Interviewer: The target is the flavin prenyltransferase UbiX from Helicobacter pylori: MKLVLGISGASGIPLALRFLEKLPKEIEVFVVASKNAHVVALEESNINLKNAMKDLRPSGTFFNEQDIHASIASGSYGIHKMAIIPASMDMVAKIAHGFGGDLISRSASVMLKEKRPLLIAPREMPLSAIMLENLLKLSHSNAIIAPPMMTYYTQSKTLEAMQDFLVGKWFDSLGIENDLYPRWGMN

The starting minibinder has 88 residues: GLVSAFEAFLGGDMAFGEFARQVILNSDEIPYDSEIFSDMVNRIVNYQVESNANAGDAELRRRLAERAKGVARELLPDVRREVAKANQ

The two are predicted to dock like this:
Amino acid sequence: MKLVLGISGASGIPLALRFLEKLPKEIEVFVVASKNAHVVALEESNINLKNAMKDLRPSGTFFNEQDIHASIASGSYGIHKMAIIPASMDMVAKIAHGFGGDLISRSASVMLKEKRPLLIAPREMPLSAIMLENLLKLSHSNAIIAPPMMTYYTQSKTLEAMQDFLVGKWFDSLGIENDLYPRWGMN
Amino acid sequence: GLVSAFEAFLGGDMAFGEFARQVILNSDEIPYDSEIFSDMVNRIVNYQVESNANAGDAELRRRLAERAKGVARELLPDVRREVAKANQ
Repeated sequence: MKLVLGISGASGIPLALRFLEKLPKEIEVFVVASKNAHVVALEESNINLKNAMKDLRPSGTFFNEQDIHASIASGSYGIHKMAIIPASMDMVAKIAHGFGGDLISRSASVMLKEKRPLLIAPREMPLSAIMLENLLKLSHSNAIIAPPMMTYYTQSKTLEAMQDFLVGKWFDSLGIENDLYPRWGMN
Repeated sequence: GLVSAFEAFLGGDMAFGEFARQVILNSDEIPYDSEIFSDMVNRIVNYQVESNANAGDAELRRRLAERAKGVARELLPDVRREVAKANQ
């Protein structure tokens, strides 16, 4: 199975890293982080994002956002699933309107036209009417809109447990088996 | 651009924090998987990460910025060459 992880410039870079870390090892992962994602990682989390991704997933394939001719930008390459975590509202707007000037938006557009699973985790608060309209447009195009919302379902005591719940829910939405959080009625 | 950011930092016209930011923002002028890209990111950005982790130690932060200047001086010829190749 081939999965693309897009990382754009919004708060929540550690969630993308947790997703990458917990992704089943048999999944072939392709990662594209925008320039702004690298800046947010340094400024918000004091993380060298390039090094962090390579350390967490040495077997991953990594591109920059300007590699618009990369394999993952082709429908015939056969990417099965894509997630954008976090998704900036700028990235959401680009995808909602069919702009493909960068590798993340171009790969997302391929997923939409091929009718393959595309998960978008938008991170913004509050949301303007323009932002909501763009998200609705993507939902109508069968994108999965899954913002990183806090939850008390698991009675989590740590930030790590909260991150695992969010990543687990994103895996569920993508049809990826996991045991990252306790399931209601299963124990 | 990447070359002008190196020149400004080495010339004293740009603070280290801003230089690290500019290295990130202009890194697409060099192939992502090149040895120069990796060397640039690993040495320059990591010094900034260490500087941020030691915000209360002004002397250490100053030394890290000076080491970053040494690295920038070392890498500039290679960075010039790679940027020139990318523009062909």

Where do they meet?

Designer: Binder helices 2 and 3 and their connecting loop face target helices and loops spanning Lys35 to Lys54, plus the stretch from Phe62 to Gln66. All structures and binding effects here come from prediction, not measurement. Each step mutates the working design, the best so far.

Interviewer: Binder Asp28 in helix 2 salt-bridges target Lys35, and Val45 in helix 3 touches target Asn48. Is D28E with V45Y a gain or a loss?

Designer: A large predicted loss, with no reliable placement. Tyrosine may be too bulky, but either mutation could be responsible.

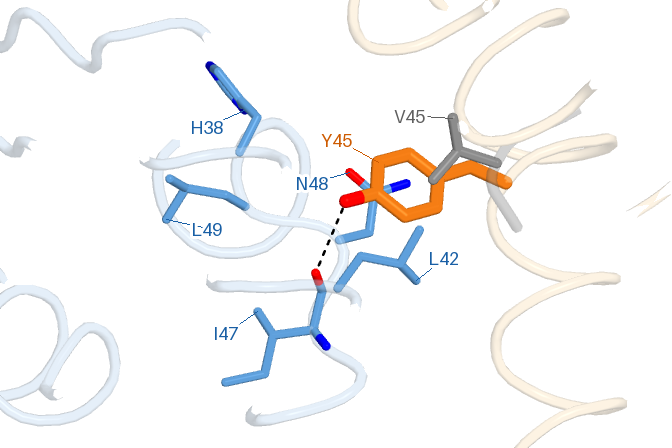
V45Y near target Leu42 and Asn48, with the old side chain gray, the new orange and the target blue. Each close-up shows one of several predicted models, with close polar atoms joined by dashes; the discussion ignores those that don't recur across predictions.

Interviewer: Binder Ile24 in helix 2 rests against target His38 and Leu42, and Val41 in helix 3 against target Lys50. Sort I24D with V41W: stronger, weaker or unchanged?

Designer: Much weaker, by prediction, and the pose is uncertain. Burying a charge and adding bulk could both hurt.

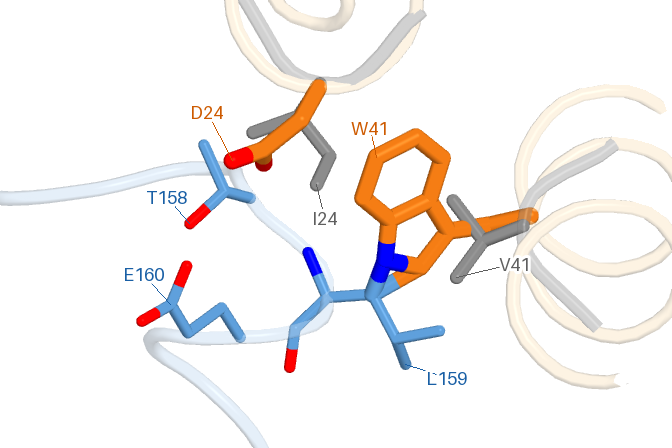
I24D and V41W, with the old binder overlaid on the new pose, near target Thr158, Leu159 and Glu160.

Interviewer: Binder Arg21 in helix 2 salt-bridges target Glu43. Does R21H retain, exceed or fall short of the working design's binding?

Designer: It falls slightly short in the model. Histidine touches target Val39 and hydrogen-bonds to Glu43, perhaps partly replacing the charge pair.

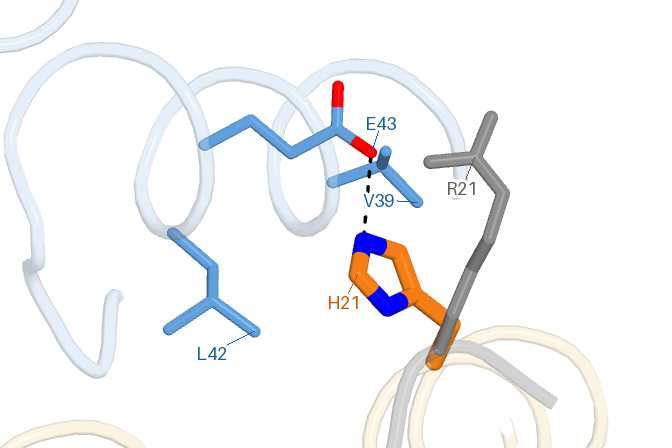
R21H beside target Val39 and Glu43.

Interviewer: Binder Asn42 in helix 3 hydrogen-bonds to target Asn51. Is N42Y, with I24Q at that packed isoleucine, a gain or a loss?

Designer: A predicted loss. No dependable pose emerges, so contacts cannot explain it.

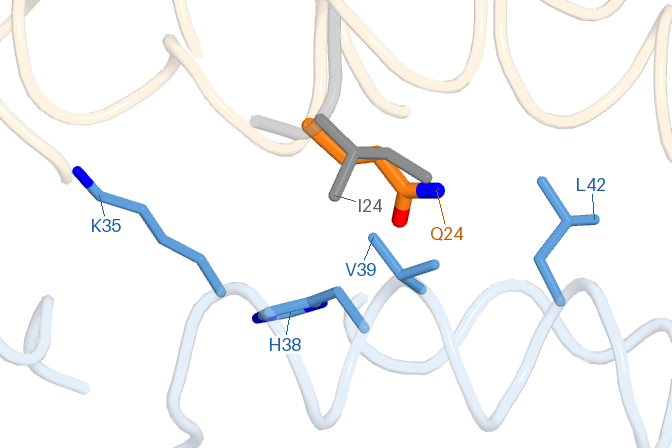
I24Q beside target His38 and Leu42.

Interviewer: D28L replaces the binder's salt-bridge partner for target Lys35. Stronger, weaker or unchanged?

Designer: About unchanged, as computed, so Asp28 stays. Leucine touches target Lys35 and Glu65, while binder Glu29 takes over the bridge, possibly compensating. Some packing elsewhere disappears.

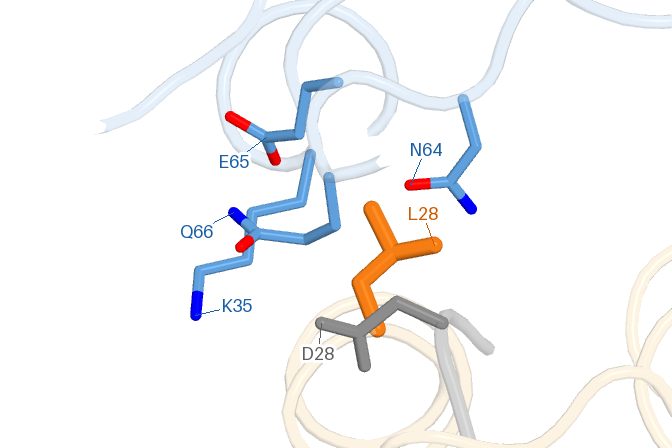
D28L beside target Lys35 and Glu65.

Interviewer: Tyr32, in the binder's loop, lies against target Lys50, Phe62 and Asn64. How does Y32F compare with the working design?

Designer: It exceeds it in predicted binding and is kept. Phenylalanine touches the same residues, suggesting the hydroxyl costs something to bury without bonding usefully.

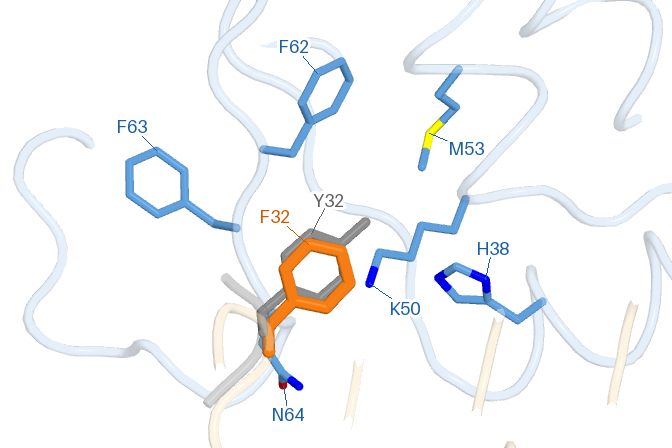
Y32F among target Lys50, Phe62 and Asn64.

Interviewer: In helix 3, binder Asn46 hydrogen-bonds to target Asn48 and Asn51, while binder Val49 meets target Asn46 through packing and a backbone hydrogen bond. Is N46S with V49Y a gain or a loss?

Designer: A large computed loss, without a trustworthy pose. Crowding by tyrosine or serine's shorter reach might explain it.

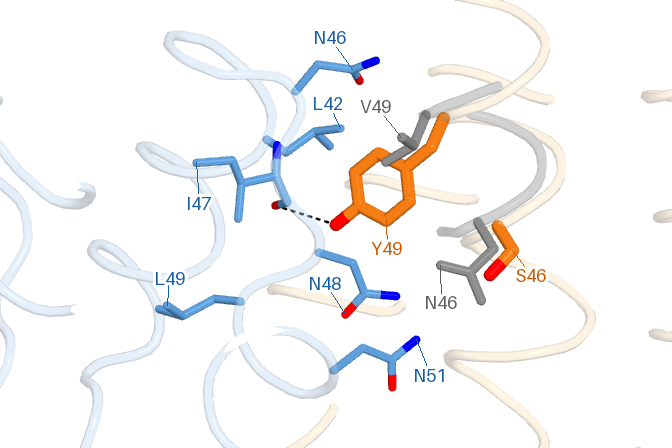
V49Y and N46S near target Asn46, Asn48 and Asn51.

Interviewer: Binder Phe37 and Val41, in helix 3, both lean on target Lys50. Where does F37N with V41S belong: stronger, weaker or unchanged?

Designer: Much stronger in the prediction, and both carry forward. Asn37 only grazes that lysine, but Ser41 keeps the contact and hydrogen-bonds to target Asn48 and Asn51. A small hydroxyl plausibly suits these amides, though neither mutation is tried alone.

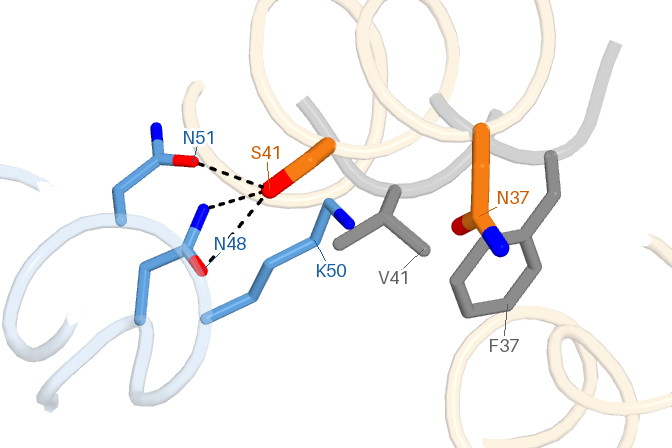
V41S and F37N near target Asn48, Lys50 and Asn51.

Interviewer: I24T and V49S alter the binder's contacts with target His38, Leu42 and Asn46. Is binding retained, raised or lowered?

Designer: It is predicted to fall far short. Thr24 touches target His38 and Val39 but loses Leu42, while Ser49 hydrogen-bonds to target Asn46 without valine's packing. Lost nonpolar contact is a likely cause.

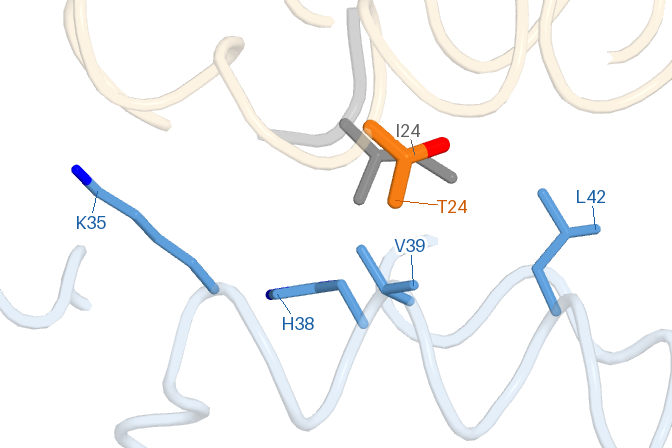
I24T near target His38, Val39 and Leu42.

Interviewer: Binder Leu25 in helix 2 covers target Val39, and binder Asn46 bonds to target Asn48. Gain or loss for L25Q with N46Y?

Designer: A large modelled loss. Gln25 still meets the valine, but Tyr46 hardly contacts the asparagine. Both the poorer hydrophobic match and the missing hydrogen bond may matter.

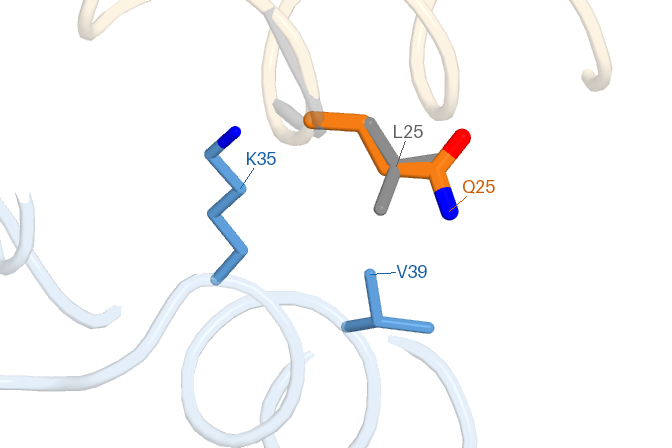
L25Q beside target Lys35 and Val39.

Interviewer: R21H with N46L changes the partners of target Glu43 and Asn48. Stronger, weaker or unchanged?

Designer: Weaker, by prediction. His21 touches target Val39 and Leu46 touches target Asn48, but packing apparently cannot replace the salt bridge and hydrogen bond.

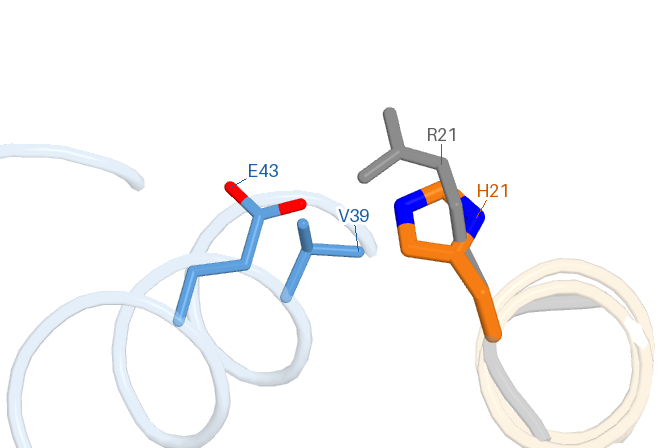
R21H near target Val39 and Glu43.

Interviewer: Binder Phe32 contacts target Lys50, Phe62 and Asn64, with a backbone hydrogen bond to the lysine. Does F32M retain, exceed or fall short of current binding?

Designer: It roughly retains predicted binding, and Phe32 stays. Methionine keeps the backbone bond and lies along target Phe62, Phe63 and Asn64, so a flexible hydrophobic group seems adequate.

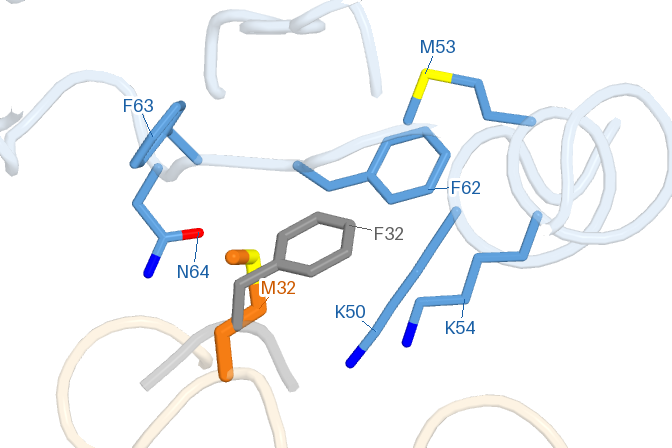
F32M among target Lys50, Phe62, Phe63 and Asn64.

Interviewer: Binder Ser38 in helix 3 grazes target Lys50 and Lys54, while Ser41 bonds to target Asn48 and Asn51. Is S38Q with S41Q a gain or a loss?

Designer: A computed loss. Gln38 hydrogen-bonds to target Asn51 and Lys54, but Gln41 lacks serine's side-chain bonds, perhaps because it is too long.

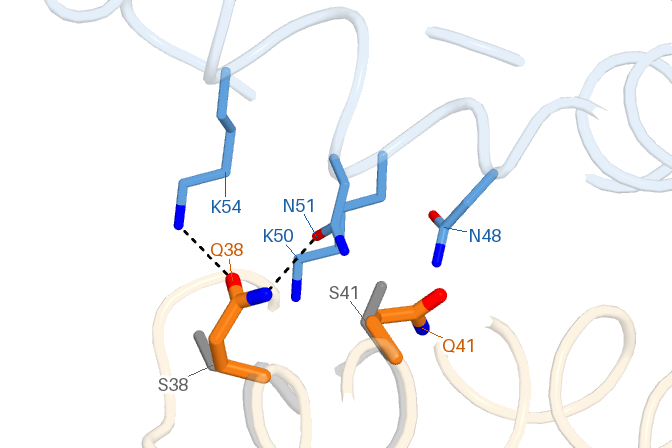
S41Q and S38Q near target Asn48, Asn51 and Lys54.

Interviewer: F32Q replaces the binder loop's packed ring, and N37E a residue just brushing target Lys50. Stronger, weaker or unchanged?

Designer: Weaker in the model. Glu37 salt-bridges that lysine, and Gln32 bonds to the target backbone at Phe62 and Asn64. However, loop packing shrinks and binder Ser41 loses its side-chain bonds, which probably outweighs those additions.

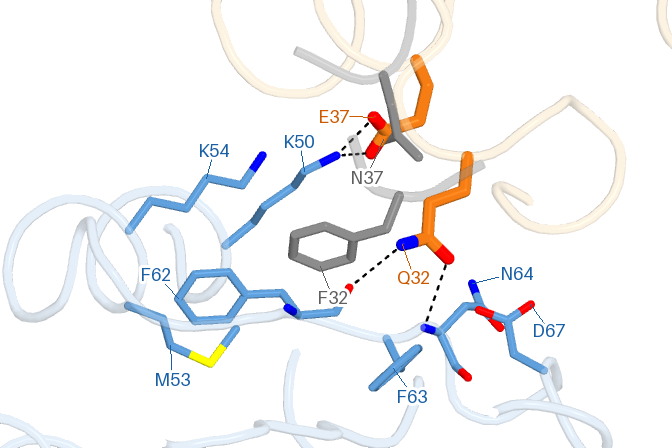
F32Q and N37E near target Lys50, Phe62 and Asn64.

Interviewer: Binder Ile24 sits against target His38 and Leu42, and Val49 against target Asn46. How does I24Y with V49L compare with the working design?

Designer: Its predicted binding falls far short, with no convincing placement. These sites may lack room for larger side chains.

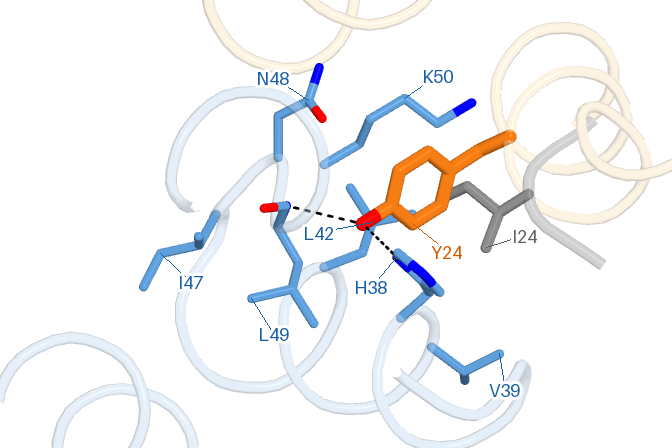
I24Y near target His38, Val39 and Leu42.

Interviewer: In helix 3, binder Asp39 has no consistent target contact, and Asn42 bonds to target Asn51. Gain or loss for D39Q with N42D?

Designer: A predicted gain, and both are kept. Asp42 makes the same bond and Gln39 still has no steady partner, so contacts don't explain it. Moving the negative charge might suit the target's nearby lysines.

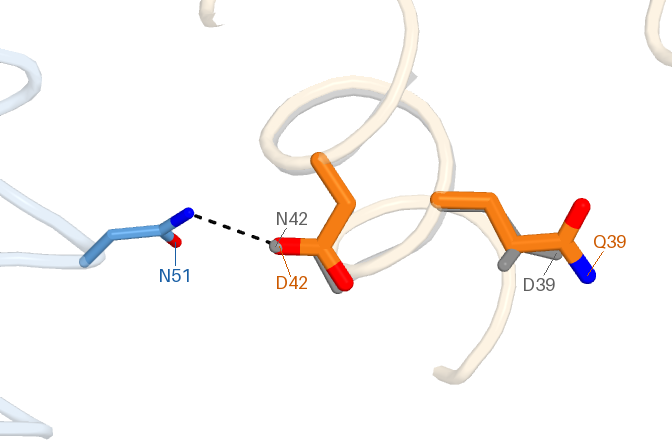
N42D and D39Q with target Asn51.

Interviewer: Binder Phe32 now touches target Lys50, Met53, Lys54 and Phe62 through Asn64. Sort F32P: stronger, weaker or unchanged?

Designer: Far weaker, as computed. Proline touches only target Asn64, while binder Ile30 loses a backbone bond and binder Asp33 a salt bridge. The small, rigid ring probably underfills the site and reshapes the loop.

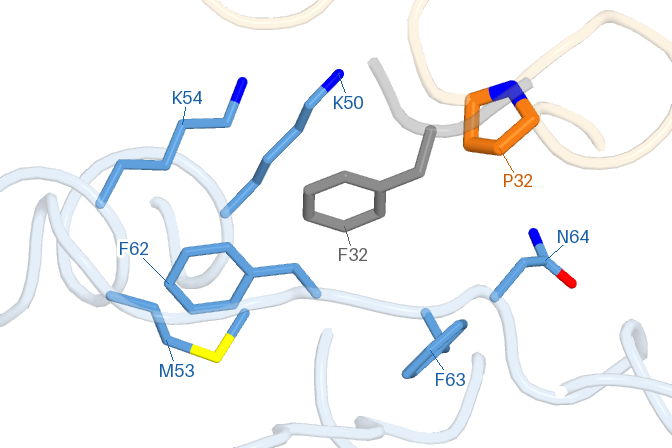
F32P among target Lys50, Phe62 and Asn64.

Interviewer: Binder Ser38 skims target Lys50, and binder Asn46 bonds to target Asn48. Does S38D with N46D match, exceed or fall short of the working design?

Designer: It exceeds it in predicted binding, and both carry forward. Asp38 salt-bridges target Lys50 and Lys54, Asp46 hydrogen-bonds to target Asn48 and Asn51, and binder Asn37 gains a bond to target Lys50. Charge complementarity likely helps, though the two contributions cannot be separated.

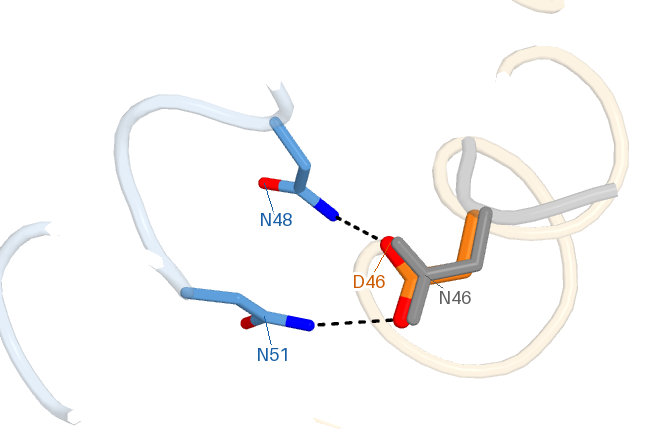
N46D beside target Asn48 and Asn51.

Interviewer: Which design is best overall?

Designer: The one combining Y32F, F37N, S38D, D39Q, V41S, N42D and N46D. It has a confidently modelled interface and is predicted to bind far better than the start: GLVSAFEAFLGGDMAFGEFARQVILNSDEIPFDSEINDQMSDRIVDYQVESNANAGDAELRRRLAERAKGVARELLPDVRREVAKANQ

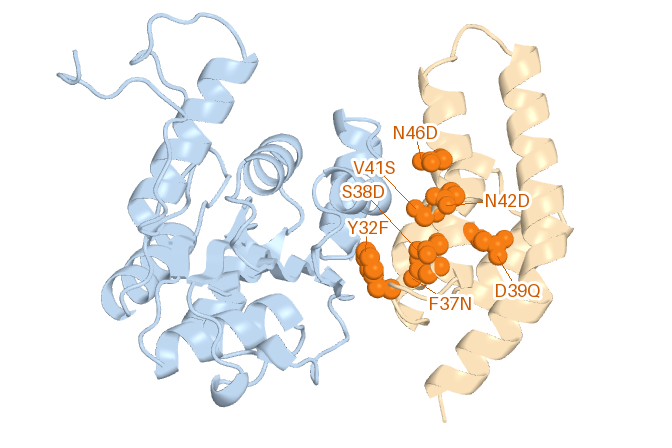
The final complex, with the target pale blue, the binder pale orange and the mutated side chains as orange spheres.

Interviewer: What does this target want from a binder?

Designer: The predictions favor closely fitted hydrophobic contacts beside a polar, acidic face. Binder Ile24 and Leu25 cover target His38, Val39 and Leu42, while binder Val45 and Val49 meet target Asn48 and Asn46. Binder position 32 suits phenylalanine or methionine against the target strand. Binder Arg21 pairs with target Glu43, whereas the charge at binder position 28 appears replaceable.

Along helix 3, they favor short polar side chains: Asn37, Ser41 and aspartates at 38, 42 and 46, facing target Asn48, Lys50, Asn51 and Lys54.

They disfavor proline at binder position 32. On evidence from paired mutations only, they also disfavor polar or bulky replacements at 24 and 49, glutamine at 25 or 32, long side chains at 41, tyrosine at 42 or 45, and leucine or tyrosine at 46.